# Building a Nanobody Around an Exposed Phenylalanine

On one helix of this target, a phenylalanine offers its aromatic ring to anything that docks nearby. Small alanines share its helix, and the loops around it carry cysteines and acidic residues. The target is a TIGR04076 family protein from a Candidatus Bipolaricaulota bacterium, and the sequence shown may be only one domain of it.

Target sequence: MGWKKAQITVLKCMDNRRIQEEHRIGGYSGPCDAFEVGQQFVAGWDVPEGFCAFAYAAIHRDILMIQAGGSLEAVEPEHTAIGCCQDALCPVVFKIERLEENLREGDGHGKTEDHGS

The binder is a nanobody, a single antibody domain that makes most of its contacts through three loops: CDR1, CDR2 and CDR3. Numbering runs sequentially along each chain.

Starting binder sequence: EVQLVESGGGLVQPGGSLRLSCAASGFTIDFVFVAWFRQAPGKEREGVSGILASVGITYYADSVKGRFTISSDNAKNTVYLQMNSLRPEDTAVYYCARNAEGSKGNLKEKHLGYWGKGTLVTVSS

A model of the two together, with the target as the first chain:
Amino acid sequence: MGWKKAQITVLKCMDNRRIQEEHRIGGYSGPCDAFEVGQQFVAGWDVPEGFCAFAYAAIHRDILMIQAGGSLEAVEPEHTAIGCCQDALCPVVFKIERLEENLREGDGHGKTEDHGS
Amino acid sequence: EVQLVESGGGLVQPGGSLRLSCAASGFTIDFVFVAWFRQAPGKEREGVSGILASVGITYYADSVKGRFTISSDNAKNTVYLQMNSLRPEDTAVYYCARNAEGSKGNLKEKHLGYWGKGTLVTVSS
Repeated sequence: MGWKKAQITVLKCMDNRRIQEEHRIGGYSGPCDAFEVGQQFVAGWDVPEGFCAFAYAAIHRDILMIQAGGSLEAVEPEHTAIGCCQDALCPVVFKIERLEENLREGDGHGKTEDHGS
Repeated sequence: EVQLVESGGGLVQPGGSLRLSCAASGFTIDFVFVAWFRQAPGKEREGVSGILASVGITYYADSVKGRFTISSDNAKNTVYLQMNSLRPEDTAVYYCARNAEGSKGNLKEKHLGYWGKGTLVTVSS
């Protein structure tokens, strides 16, 4: 079982309105504006273009686990994880699924594409 | 007061290298997203690279992958952009930027709220 790419799908853009009203500087601002429900990204070794760095940091371990072929007992189908960004004022919920495409050694930053894939 | 001061720009021949610095003050770079953008004459400003230093997450535009490296020195509160194998199309004013308070950490200009004045990089034979 080689490492595979993962697909990340935005499932839900939530807000915690009362908490924002009480604690957010500037008051209520609604759900996250960096993602839209249904938006999809492909994760290799690098963070996907356009993906919020804070959200990526929060779900990165789940991405790696799925790319390596893991599954969670509490989540169906196999090779699927459900993750959430760390912004509790406007949480975003993601689905992370294993793809069939192999994750090639050398696809990460700083590696040449011509070393013999 | 939040400030970002770029330095290290200059004239360089194709194939050459430069290292840009972004000295930050009024905040610590550890838990914010810091990015480099560039604007060539007559073109829209575009994202080049970004870093979330606390966890080491880095972003690169496809056009610079493998040639540019972003890094940070948290003790000096400074972000660097090492630019190698420079090409004439890399000629631009390079800006350092930080995400707006409560905003997101990506290379979308709408999420950046603090900008430096820029440093000019010219790649010419």

The structures and the binding effects described here are all computed, by scoring interfaces in a structure prediction model; none is measured.

## The starting interface

The target's phenylalanine is F54. In the starting model, binder residues F33 (CDR1) and L52 (CDR2) rest against target A53 and F54, while N99 (CDR3) also meets F54. Binder I57 and Y59 cover the nonpolar patch around target V47. On the other side, binder K104 pairs with target D87, and H111 hydrogen-bonds to target D33. One awkward spot is binder D62, which sits close to target E49, another acid.

Each trial below modifies the incumbent, the best design so far. A change is carried forward only if it is predicted to do better.

## The CDR1 edge and N99

Trial 1: What happens when F31, in CDR1, becomes a tyrosine (F31Y)?

Prediction: F31Y is tolerated, with no real change in binding, so the incumbent stays. F31 only grazes target F54, and Y31 does the same. The added hydroxyl probably matters little because the side chain has so slight a role here.

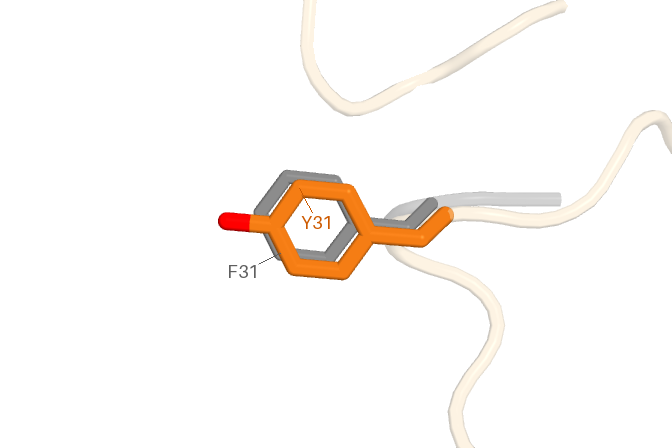
Close-up of F31Y, with the old side chain in gray and the new one in orange; no target residue, which would be blue, is close enough to be drawn. Only one of the repeated predictions is pictured each time, with dashes for its possible hydrogen bonds; a bond that most other predictions lack is treated as absent in the text.

Trial 2: Can N99, in CDR3, be exchanged for the longer, nonpolar methionine (N99M)?

Prediction: N99M is strongly damaging, and the incumbent stays. The asparagine rests against target F54. With methionine, the model no longer settles on a pose it trusts, so there are no dependable new contacts to compare, and the cause stays open.

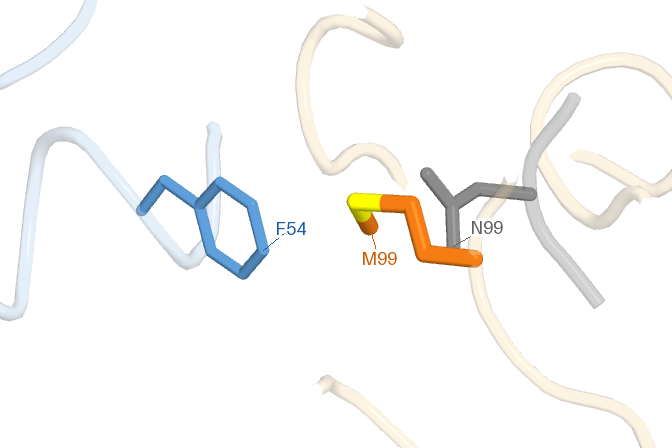
Close-up of N99M, with target F54 drawn.

## Position 59, beside V47 and A53

Trial 3: How does the interface respond when Y59, at the end of CDR2, becomes leucine (Y59L)?

Prediction: Y59L is beneficial and becomes the new incumbent. The tyrosine lies against target V47, F51 and A53, and its side chain hydrogen-bonds to the backbone of F51 and A53. Leucine gives up those bonds and the F51 contact but keeps V47 and A53. Nearby, binder I57 moves its contact from V47 to A53, N99 loses its hold on F54, and the backbone of binder G66 gains a hydrogen bond to target H109. A compact, nonpolar side chain may simply suit the nonpolar V47 and A53 better.

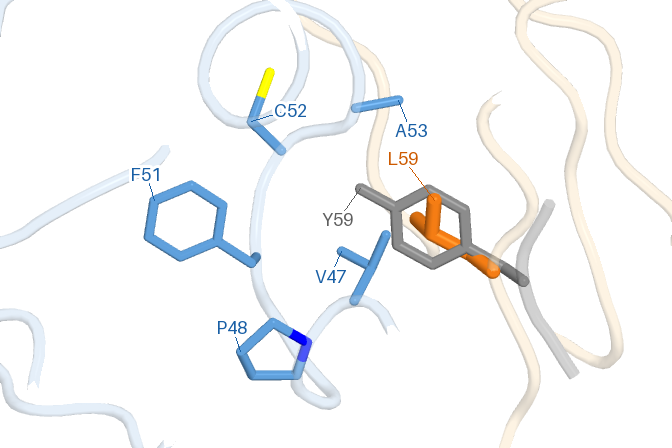
Close-up of Y59L, with target V47, P48, F51, C52 and A53 drawn.

## Position 106, beside the C52 loop

Trial 4: What if N106, in CDR3, becomes threonine (N106T)?

Prediction: N106T improves binding and joins Y59L in the incumbent. Asparagine makes only glancing contact with target A34, G50, F51 and C52, whereas threonine settles against C52. Threonine's methyl group makes it less polar than asparagine, which may favor this closer contact.

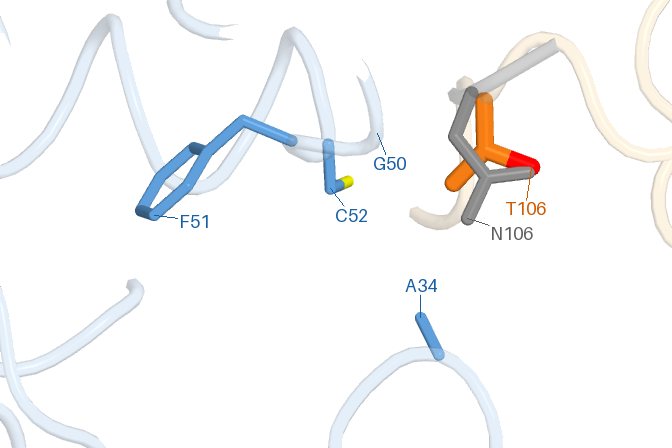
Close-up of N106T, with target A34, G50, F51 and C52 drawn.

## The outer edge of CDR2 and the CDR3 loop

Trial 5: What do two changes do together, T58L in CDR2 and G102R in CDR3?

Prediction: the pair is neutral, and the incumbent stays. T58 grazes target V47, while L58 rests against target G110, near the end of the chain. G102 has no steady partner, and R102 makes only slight contact with target D87. The new contacts are probably too peripheral to add much.

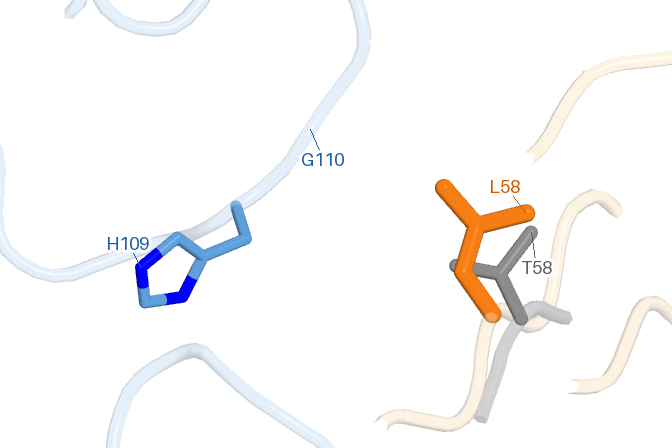
Close-up of T58L, with target H109 and G110 drawn.

Trial 6: And T58L by itself?

Prediction: binding is unchanged, and the incumbent stays. Threonine and leucine both do no more than brush target V47. A larger nonpolar side chain seems to find little extra surface to cover.

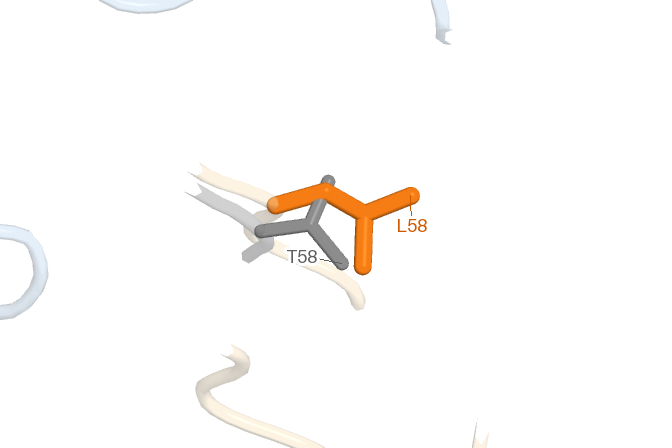
Close-up of T58L made alone; no target residue is close enough to be drawn.

Trial 7: Does a large aromatic side chain help at position 55 of CDR2, through V55Y?

Prediction: V55Y is tolerated but brings no gain, so it is not carried forward. In the incumbent, V55 has only a light touch on target A57. Tyrosine makes that contact fuller, yet the small alanine probably offers too little surface for the added size to pay off.

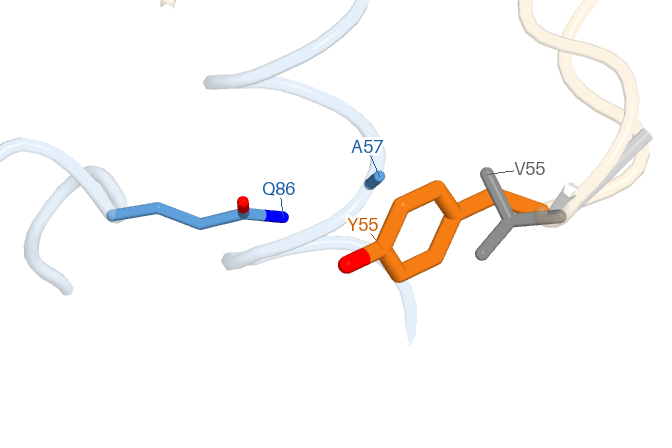
Close-up of V55Y, with target A57 and Q86 drawn.

Trial 8: What happens when an arginine arrives and a lysine leaves CDR3, through G102R and K104G?

Prediction: this combination is damaging, and the incumbent stays. R102 now lies against target R24, placing two positive charges side by side, while K104's contact with target C32 gives way to G104's faint touches on C52 and F54. Repulsion between the arginines is a plausible cost, but the trial cannot separate it from the loss of the lysine.

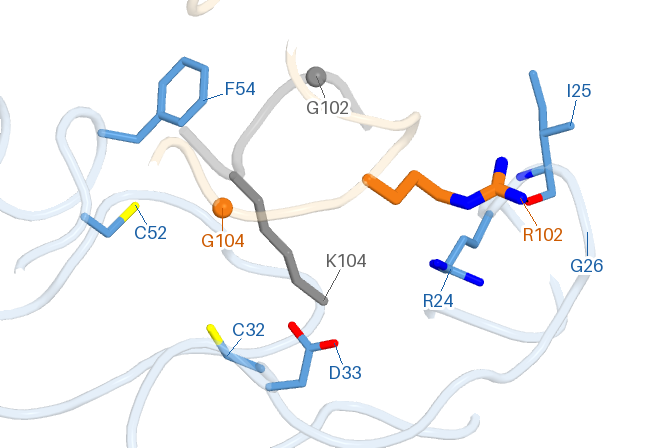
Close-up of G102R and K104G, with target R24, I25, G26, C32, D33, C52 and F54 drawn.

Trial 9: Does F31Y behave differently now that the incumbent carries Y59L and N106T?

Prediction: F31Y is again neutral, and the incumbent stays. Both side chains still only skim target F54, so the extra hydroxyl has little apparent chance to matter.

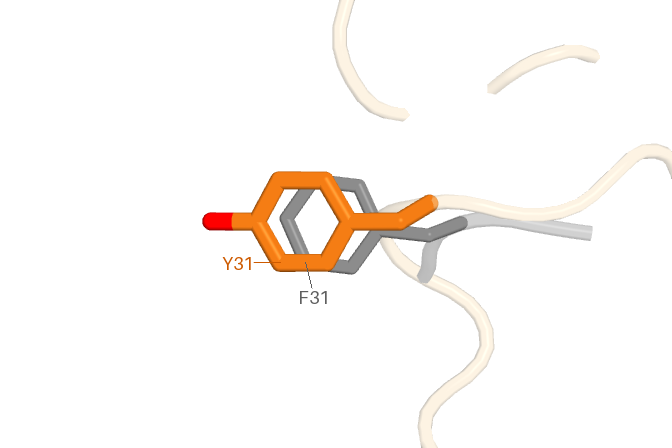
Close-up of F31Y in the updated incumbent; no target residue is close enough to be drawn.

Trial 10: Can two side chains be trimmed at once, with T58A in CDR2 and K104S in CDR3?

Prediction: the pair is tolerated, though not improved, and the incumbent stays. A58 keeps the same light touch on target V47. K104 rests against target C32, while S104 spreads faint contacts over C32, D33, A34, C52 and F54. Those scattered touches may partly make up for the lost lysine.

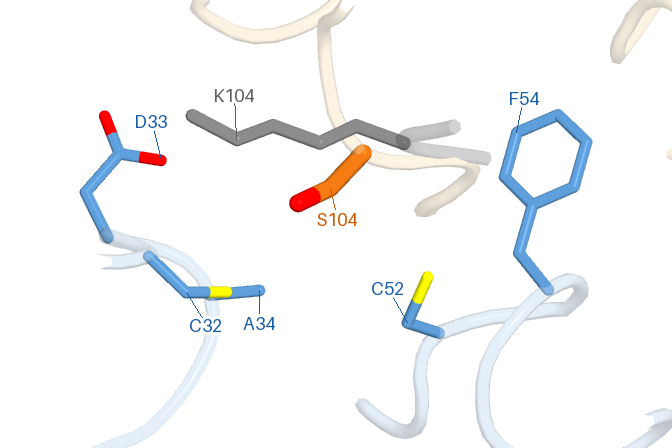
Close-up of K104S, with target C32, D33, A34, C52 and F54 drawn.

## Position 52, against the F54 helix

Trial 11: What if L52, in CDR2, becomes histidine (L52H)?

Prediction: binding is unchanged by L52H, and the incumbent stays. Leucine rests against target A53 and F54; histidine keeps F54 but loses A53. Holding on to the larger, aromatic partner may be enough to offset the loss.

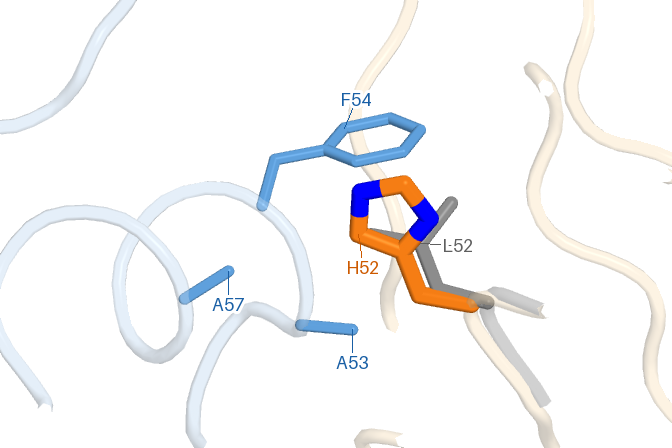
Close-up of L52H, with target A53, F54 and A57 drawn.

Trial 12: Does T58L do more when paired with a nonpolar change in CDR3, G102I?

Prediction: the two changes together are neutral, and the incumbent stays. L58 still just brushes target V47, and position 102 has no steady target contact with either glycine or isoleucine. Neither change gives the interface much that is new.

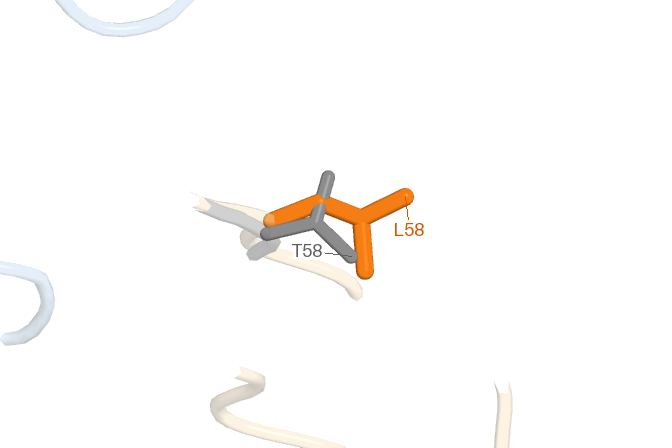
Close-up of T58L from the pair with G102I; no target residue is close enough to be drawn.

Trial 13: Can position 52 take a short, polar side chain, through L52N?

Prediction: L52N is tolerated, and the incumbent stays. Like histidine, asparagine gives up target A53 and keeps F54. The retained F54 contact again offers a likely reason for the small effect.

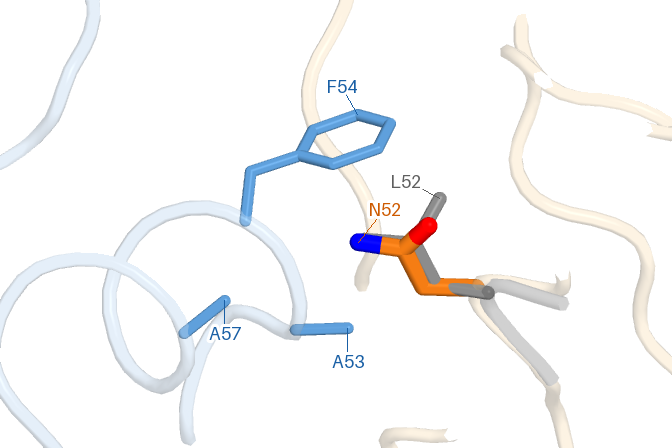
Close-up of L52N, with target A53, F54 and A57 drawn.

## From F54 across to Q86 and D87

Trial 14: What happens when CDR1 gets a smaller side chain and CDR3 a longer one, through F33L and S103R?

Prediction: the pair is advantageous and becomes part of the new incumbent. F33 rests against target A53 and F54, and L33 only grazes them. S103 has little more than a touch on F54, whereas R103 lies against F54, Q86 and D87, and its side chain hydrogen-bonds to the backbone of Q86. The arginine's reach and its positive charge near acidic D87 may outweigh the thinner CDR1 contact, but the two changes are not tested apart.

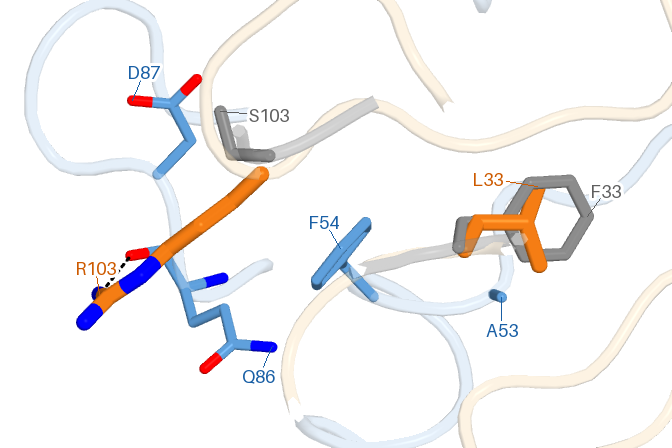
Close-up of F33L and S103R, with target A53, F54, Q86 and D87 drawn.

Trial 15: Can T106, introduced earlier in CDR3, become glutamate (T106E)?

Prediction: T106E is highly deleterious, and the incumbent stays. E106 touches target A34 as well as C52, but the whole pose shifts and binder K104 loses its contact with A34. A longer, negatively charged side chain seems a poor fit here, even with an added contact of its own.

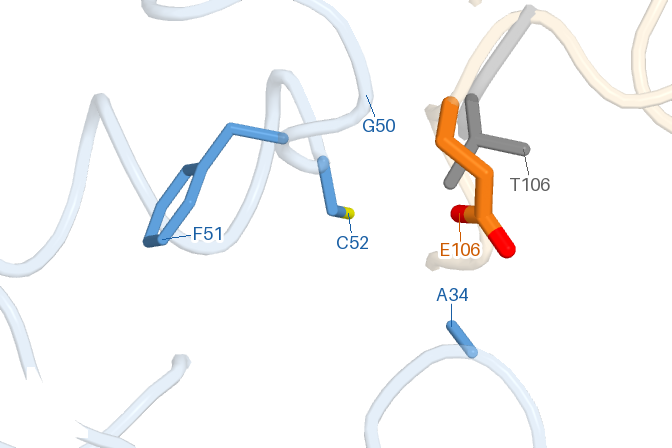
Close-up of T106E, with target A34, G50, F51 and C52 drawn.

Trial 16: Can tyrosine stand in for the new arginine, with R103Y in CDR3 and F31Y in CDR1?

Prediction: binding is unchanged by the pair, and the incumbent stays. Y103 still rests against target F54, Q86 and D87, but the hydrogen bond to the Q86 backbone is gone, and binder K104 loses its contact with A34. Y31 keeps F31's faint touch on F54. Tyrosine's large aromatic side chain may cover enough of the same surface to compensate.

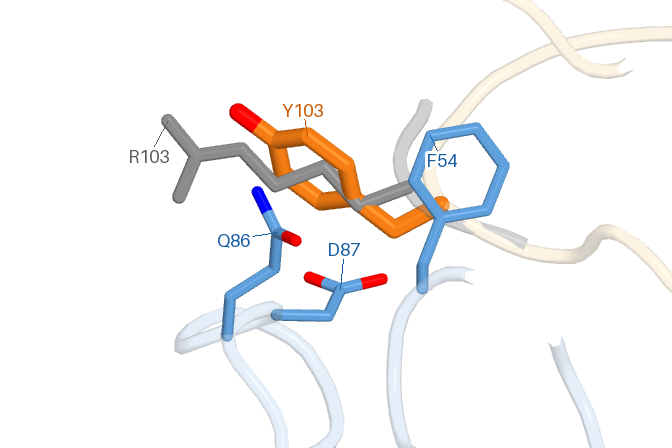
Close-up of R103Y, with target F54, Q86 and D87 drawn.

## The D33 corner and the CDR2 edge

Trial 17: What if CDR2 loses bulk and CDR3 reverses a charge, through L59A and K104E?

Prediction: together these changes are severely damaging, and the incumbent stays. K104 forms a salt bridge with target D33, while E104 places a second negative charge beside it. A59 keeps V47 but loses A53, and binder D62 loses its contacts with target E49. Repulsion at D33 is a likely contributor, although the share due to L59A is unknown.

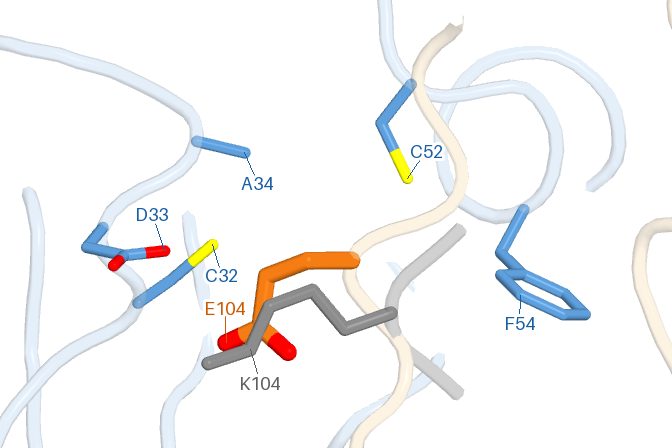
Close-up of K104E, with target C32, D33, A34, C52 and F54 drawn.

Trial 18: Does position 58 gain from a large aromatic side chain, through T58Y?

Prediction: T58Y is neutral, and the incumbent stays. Tyrosine touches target V47 as lightly as threonine does, so its extra size appears to find no useful surface.

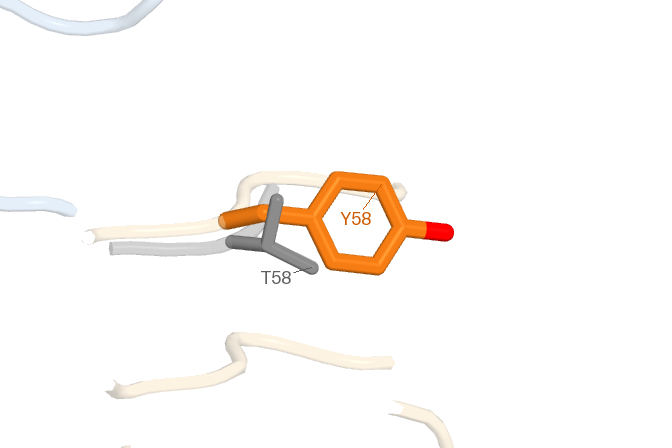
Close-up of T58Y; no target residue is close enough to be drawn.

## The final design

The overall best design is the incumbent from Trial 14, which carries F33L, Y59L, S103R and N106T. Its predicted binding is far better than the starting design's, and the model is confident in the interface. Whether it binds in reality is unknown.

Final binder sequence: EVQLVESGGGLVQPGGSLRLSCAASGFTIDFVLVAWFRQAPGKEREGVSGILASVGITLYADSVKGRFTISSDNAKNTVYLQMNSLRPEDTAVYYCARNAEGRKGTLKEKHLGYWGKGTLVTVSS

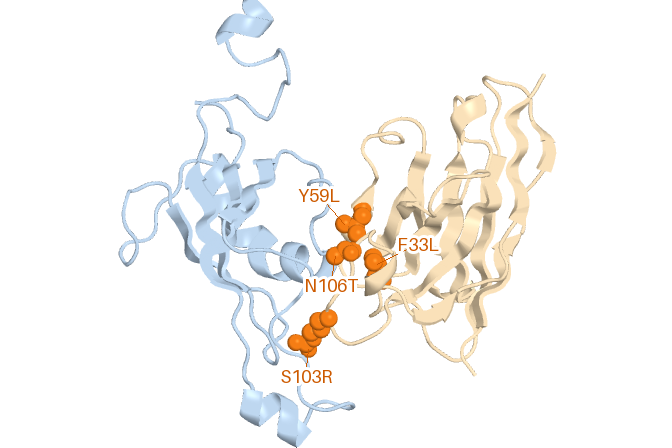
The whole final complex, with the target in pale blue, the binder in pale orange, and the side chains that differ from the start as orange spheres.

## What this target wants from a binder

The predictions favor a nonpolar center with positive charge beside the target's acids. At the center, binder L52, I57 and L59 cover target V47, A53, F54, Y56 and A57. Leucine is the better choice over tyrosine at position 59. Position 52 is more forgiving, since histidine and asparagine also keep F54 and score about the same.

In CDR3, position 103 favors a side chain long enough to span target F54, Q86 and D87. Arginine arrives there together with F33L, so its own share of the gain is uncertain, and tyrosine seems to serve about as well. Position 106 favors small threonine against C52, ahead of asparagine and far ahead of glutamate. N99 is best left alone on present evidence, though methionine is the only replacement tried.

Around target D33, the final model places binder K104, K110 and H111, and binder E101 pairs with target R24. These pairings suggest matching charge to charge: positive near D33, negative near R24. At position 104, serine is tolerated alongside T58A, while glycine and glutamate appear only in damaging combinations, so lysine looks useful but not proven essential.

The predictions advise against adding negative charge at positions 104 and 106, or an arginine at 102 that may end up beside R24. They also suggest spending little effort on positions 31, 55 and 58, where every change tried leaves predicted binding about where it was.